# Side-chain substitutions in a minibinder for Gem-associated protein 7

The target was Gem-associated protein 7 from Mucorales fungi, and the sequence used may represent a single domain of it.

Target sequence: MSDAEEKLRDRYLQLWLSTIKESPTATFQLHGGITVQGKLRATDSENNRFRVDRLESPMGTYDRAVIRGTDINVIEWDV

Starting minibinder, 69 residues: HEHTRARLERDGDDWIMILRVTTDGVERVARVRISKENGRIRLEIDADDEEVGRRALKIASNFALVNLN

Folding the sequences together gives this model.
């Protein structure tokens, strides 16, 4: 990995960390047509996982949940 | 062996990011519509492979956080 690529990754993570610090409500439309919503708490640099608190789903409300990046058709969040 | 190419196009007030990933002669494509309305960022992913879709999400979210946030 080049120095330039490492610097861009660091900036990308800092932008997400800044966004998550505000604990925005994020809405996810997942494969199968299921829509869920919750407080976005964390993601990794590759968006493999999104950690969400108080996830509201058609199946119920979950205190803590992880949304896999590969399952997402739509993501929305407030800025 | 993998070859990756990304394009970014305008569509009205939206952006369309197109990611093409070719692995061993097989091409997979993802498209992400990137929009902002009333302070809300929306990324809509259409991909023929879930991992290529996730990769497109990463690139499109970077664009949105840098340019639309």
């Amino acid at each position: 990995m080049s120095d330039a690529e490492e610097k861009l990754r660091d900036r990308y993570l800092q932008l997400w960390l800044s966004t998550i610090k505000e604990s925005p409500t994020a809405t996810f439309q997942l494969h199968g047509g299921i829509t869920v919503q919750g407080k976005l708490r964390a993601t990794d640099s590759e968006n493999n996982r999104f950690r969400v608190d108080r996830l509201e789903s058609p199946m119920g409300t979950y205190d803590r949940a992880v949304i896999r990046g590969t399952d997402i058709n739509v993501i929305e969040w407030d800025v | 062996h993998e070859h990756t190419r990304a394009r970014l196009e305008r569509d009205g007030d939206d952006w369309i990011m197109i990611l093409r990933v070719t692995t061993d002669g097989v091409e997979r494509v993802a498209r992400v519509r990137i929009s902002k309305e009333n302070g809300r960022i929306r990324l809509e992913i259409d991909a023929d492979d879930e991992e290529v879709g996730r990769r497109a999400l990463k690139i499109a979210s970077n664009f949105a956080l840098v340019n639309l946030n």

All structures and binding effects here are predictions, not measurements, and may be mistaken.

The site centred on the target's last strand. The binder's fourth strand and the loop before it ran alongside, making backbone hydrogen bonds with target Asn73, Ile75, Trp77 and Val79. The binder's helix covered the adjoining surface, which included the target's aromatic Trp16 and Phe50 and a polar loop bearing Glu46, Asn47 and Asn48.

## Candidate 1: S61F

S61F, in the binder's helix, was far superior to the starting design by the score. Serine had hydrogen-bonded to target Tyr12 and Asn47 and rested against Trp16. Phenylalanine gave up those bonds but nestled among target Trp16, Asn47, Phe50 and Trp77, while binder Leu57 gained contact with target Ile72. Filling this largely aromatic hollow probably outweighed the lost polar interactions. This candidate became the working design.

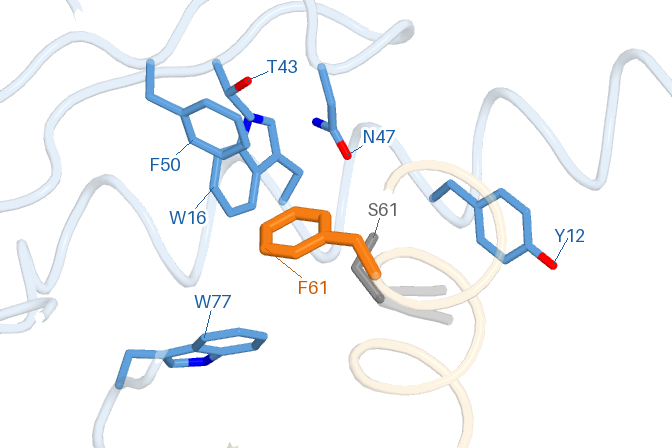
S61F with the old side chain in gray, the new one in orange, and target Tyr12, Trp16, Thr43, Asn47, Phe50 and Trp77 in blue. In every panel, a dashed line is a polar contact in that particular model; the text goes by what most predictions agree on, which may be fewer bonds.

## Candidate 2: E37R

By the score, E37R was superior to the working design, and it was carried forward. Neither glutamate nor arginine at this third-strand position made lasting contact with the target, so the interface does not explain the gain.

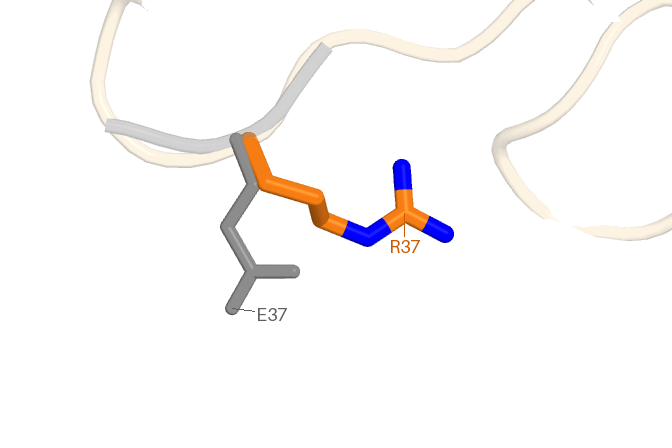
E37R, with no target residue near enough to show.

## Candidate 3: R54E

The helix substitution R54E proved far inferior and was dropped. Arginine had formed a salt bridge with target Glu46, hydrogen-bonded to that residue's backbone and to Asn48, and lain against Asn47, Gly69 and Thr70. With glutamate, the binder could not be placed reliably. The shorter, acidic side chain probably lost this network and repelled Glu46.

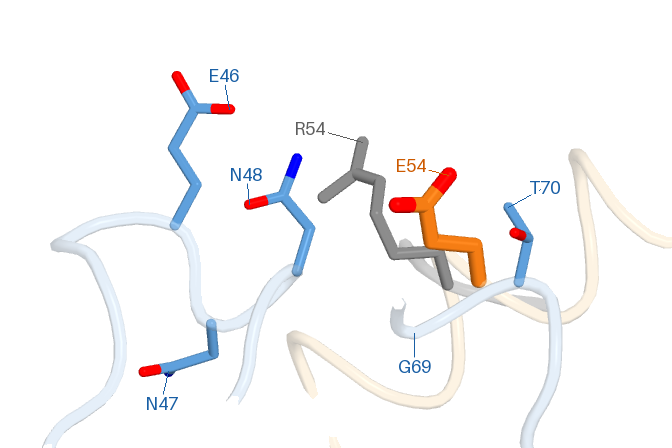
R54E beside target Glu46, Asn47, Asn48, Gly69 and Thr70.

## Candidate 4: I41Y

I41Y, in the fourth strand, was far inferior by the score and was not kept. Isoleucine had paired its backbone with target Trp77 and leaned on Trp77 and Val79. Tyrosine yielded no trustworthy model of the complex, perhaps because its long ring fitted poorly and disturbed the strand pairing.

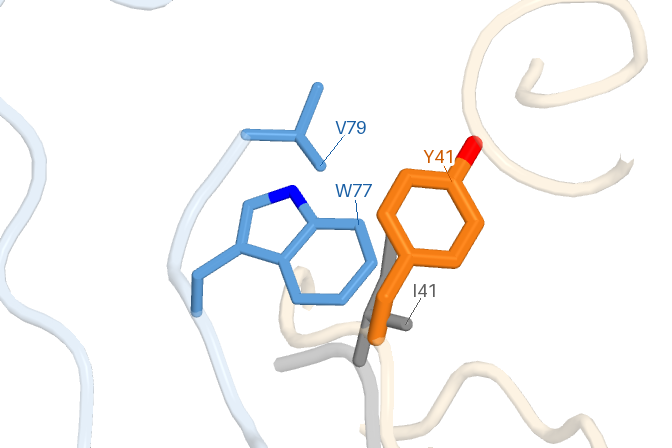
I41Y next to target Trp77 and Val79.

## Candidate 5: M17A

Trimming a second-strand side chain with M17A gave a superior score. Neither methionine nor alanine touched the target consistently, leaving the cause unclear. The working design now carried M17A/E37R/S61F.

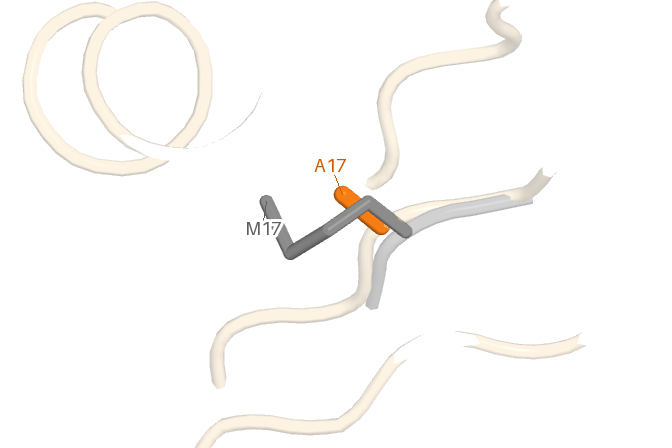
M17A, too far from the target for any of its residues to appear.

## Candidate 6: E44M

E44M scored about level with the working design, which kept its glutamate. Both side chains lay against target Val74 from the fourth strand, suggesting that this contact did not depend on charge.

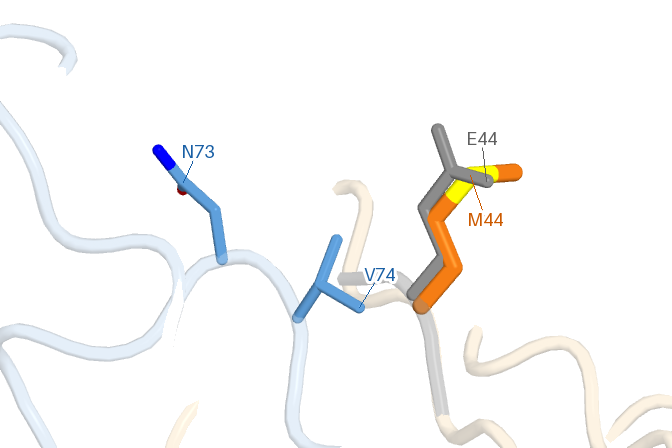
E44M near target Asn73 and Val74.

## Candidate 7: L43W

The score rated L43W far inferior, so leucine stayed. In the middle of the fourth strand, it had shared backbone hydrogen bonding with target Ile75 and fitted against Ile75 and Trp77. Tryptophan left the binder's placement uncertain. Although also hydrophobic, its double ring was probably too large for the space.

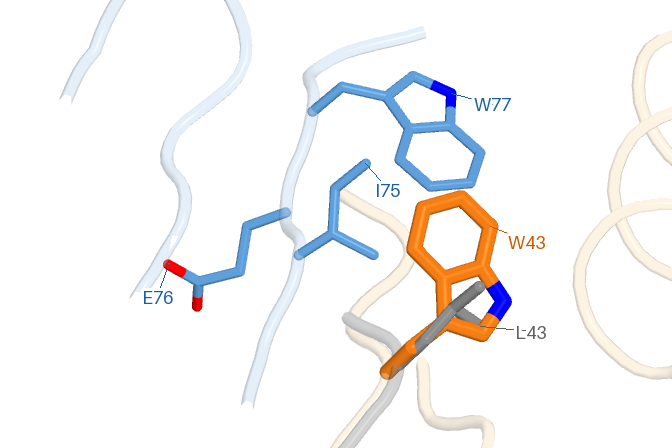
L43W, overlaid on the earlier design's pose, with target Ile75, Glu76 and Trp77.

## Candidate 8: E50S

E50S, early in the helix, left the score essentially unchanged and was not adopted. Glutamate had touched target His31 and Thr70 while sitting near the similarly charged Asp71. Serine retained only the Thr70 contact. Relief from repulsion may have offset the lost packing, or both may have mattered little.

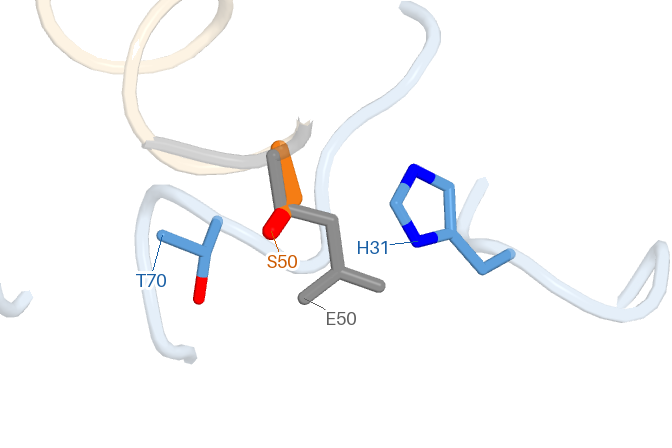
E50S beside target His31 and Thr70.

## Candidate 9: K36M

The third-strand substitution K36M was comparable to the working design by the score, and lysine remained. Either side chain merely grazed target Val79, consistent with a peripheral position.

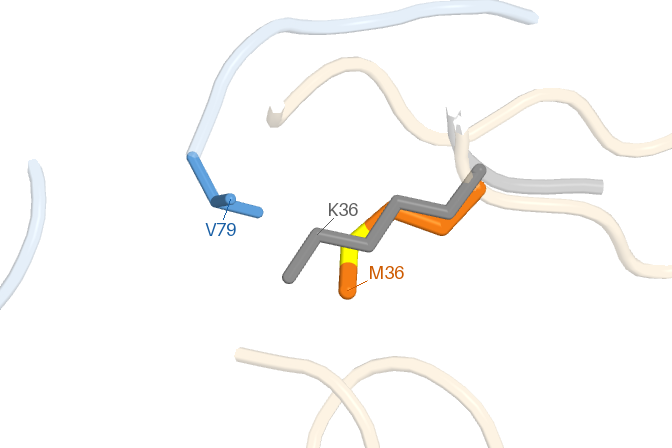
K36M near target Val79.

## Candidate 10: L57W

With L57W the design was far inferior, and the substitution was discarded. Leucine had reached from the helix to target Phe50, whereas tryptophan produced no dependable arrangement of the two proteins. Its bulk may have kept the helix from settling onto the target.

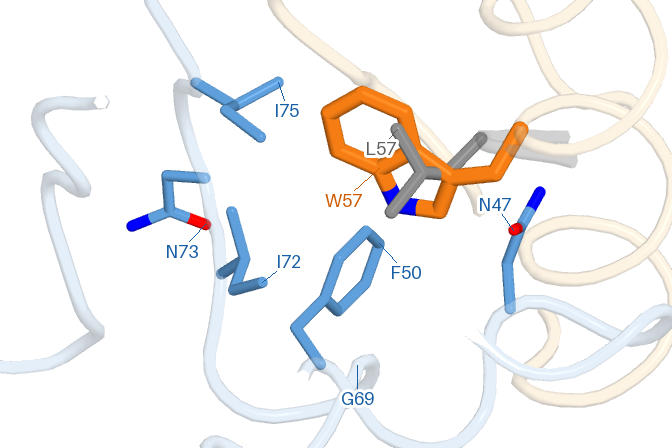
L57W among target Asn47, Phe50, Gly69, Ile72, Asn73 and Ile75.

## Candidate 11: F61E

F61E came out far inferior by the score and was set aside. In the working design, phenylalanine now sat against target Thr43, Asn47, Phe50 and Trp77. No convincing complex emerged with glutamate, probably because burying a charge in such hydrophobic surroundings costs it favorable interactions with water.

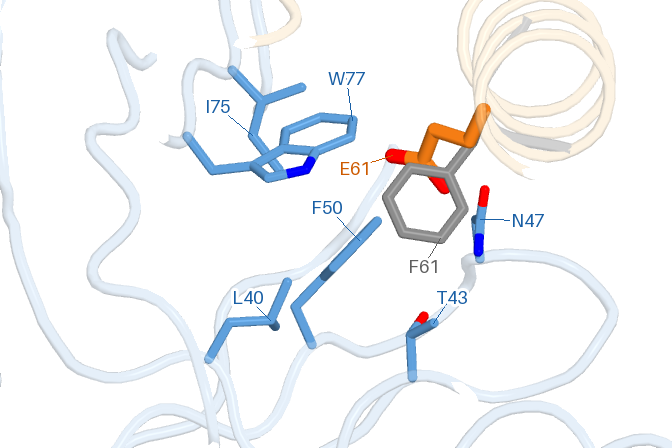
F61E, superimposed on the earlier design's pose, with target Leu40, Thr43, Asn47, Phe50, Ile75 and Trp77.

## Candidate 12: A64I

Enlarging a helix residue with A64I made the design far inferior, so alanine was retained. Both residues contacted target Trp77, but with isoleucine, binder Phe61 lost its contacts with target Thr43 and Asn47. The branched side chain may have acted as a wedge, displacing its neighbour one turn away.

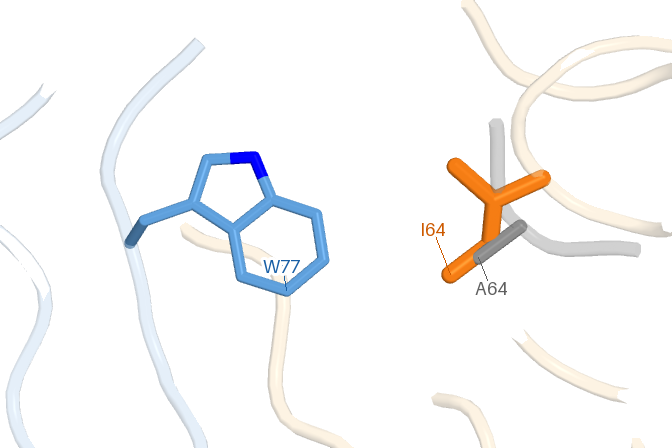
A64I against target Trp77.

## Candidate 13: R42V

R42V, in the fourth strand, was far inferior by the score and went no further. Arginine had stretched across target Val74 and Glu76, forming a salt bridge with the latter. Valine still touched Glu76 but lost the bridge and the Val74 contact, and binder Arg40 lost its hydrogen bond to target Thr27. Valine generally suits strands, but that apparently could not replace arginine's reach and charge.

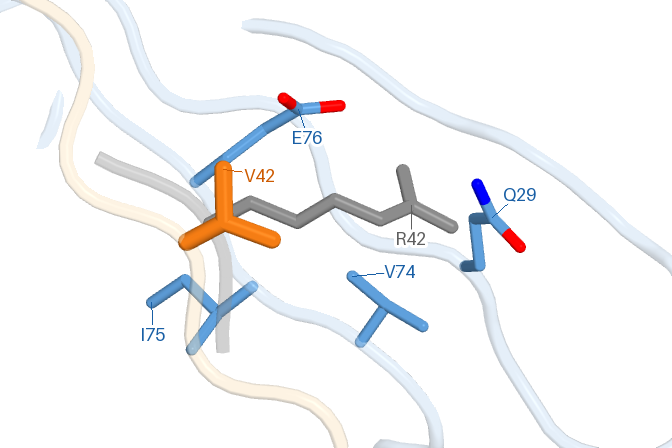
R42V alongside target Gln29, Val74, Ile75 and Glu76.

## Candidate 14: F61L

F61L roughly matched the working design by the score, and phenylalanine stayed. Leucine preserved the contacts with target Phe50 and Trp77, exchanging those with Thr43 and Asn47 for Trp16. Taken with serine and glutamate, this suggested that the position needed a sizeable hydrophobic group, though not necessarily a ring.

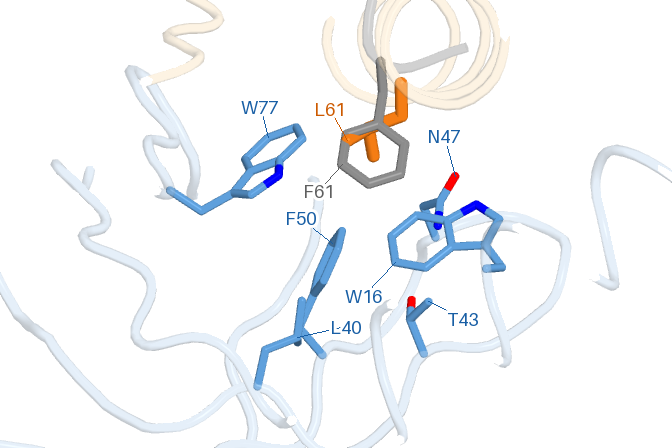
F61L amid target Trp16, Leu40, Thr43, Asn47, Phe50 and Trp77.

## Candidate 15: L65R

The score hardly moved with L65R, which was not carried forward. Leucine, late in the helix, had only brushed target Leu13, Trp16, Leu17 and Trp77, and arginine made no persistent contact. Those glancing interactions seemed to contribute little.

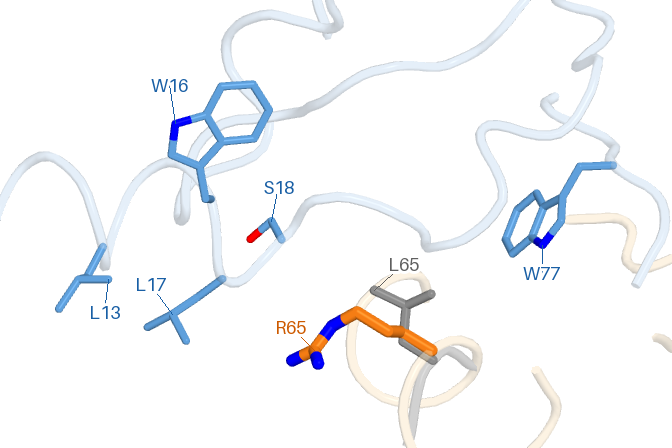
L65R near target Leu13, Trp16, Leu17, Ser18 and Trp77.

## Candidate 16: N62G

N62G was inferior by the score, so asparagine was kept. It had lightly touched target Leu13, while glycine just reached Tyr12. Such faint contacts explain little, but glycine's flexibility may have destabilized the binder's helix.

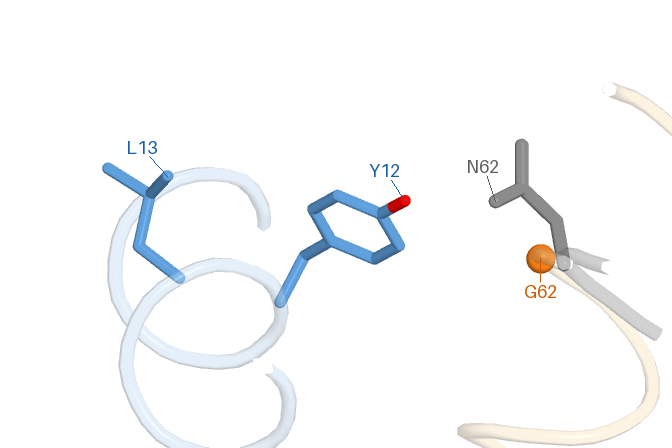
N62G beside target Tyr12 and Leu13.

## Candidate 17: R42Y

Against the working design, R42Y was far inferior and was dropped. Arginine had provided packing on target Val74 and a salt bridge to Glu76, whereas tyrosine left the binding geometry unresolved. Since small and large neutral replacements both fared poorly, positive charge on a flexible chain was probably what suited this position.

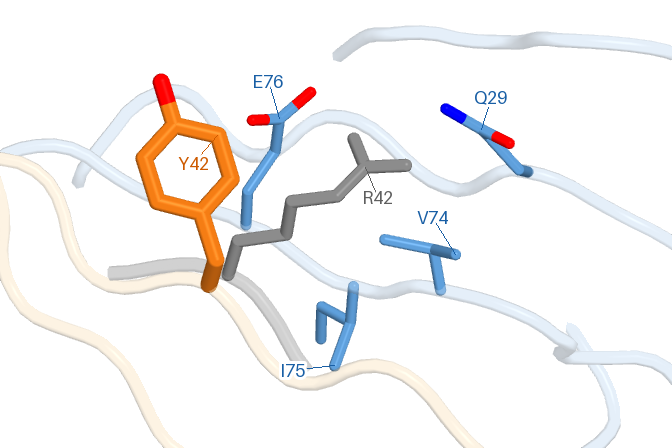
R42Y with target Gln29, Val74, Ile75 and Glu76.

## The final design and what the target wants

The best design overall was candidate 5, M17A/E37R/S61F. It was far superior to the start by the score, and its interface was predicted with confidence.

Final sequence: HEHTRARLERDGDDWIAILRVTTDGVERVARVRISKRNGRIRLEIDADDEEVGRRALKIAFNFALVNLN

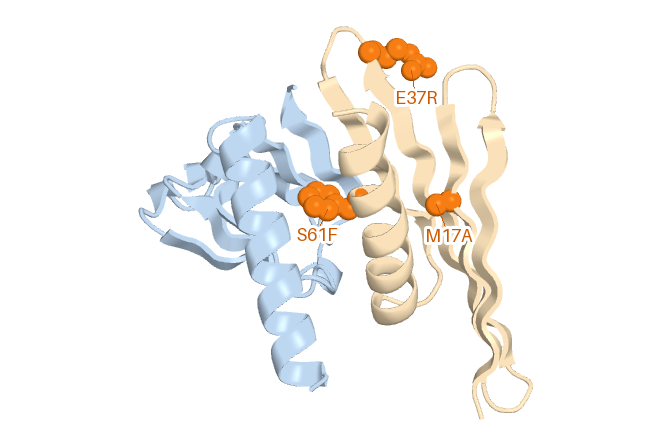
The final complex, with the target in pale blue, the binder in pale orange, and the M17A/E37R/S61F side chains as orange spheres.

The predictions favor a binder that pairs a strand with the target's last strand, through the backbones of binder Gly39, Ile41, Leu43 and Ile45, and lays a helix beside it. Around target Phe50 and Trp77, they favor closely fitted hydrophobic side chains: binder Ile41, Leu43 and Leu57, a small Ala64, and phenylalanine or leucine at 61. They also favor positive charges facing the target's acids, especially binder Arg54 at target Glu46 and binder Arg42 at target Glu76. Binder Arg40 and Lys58 made further modelled salt bridges but were not varied.

Binder positions 36, 44, 50 and 65 tolerated the substitutions tried, while Ala17 and Arg37 were favored for reasons the contacts did not reveal. The predictions argue against large aromatics at binder positions 41, 43 and 57, added bulk at 64, glutamate at 54 or 61, serine at 61, neutral replacements for Arg42, and glycine at helix position 62.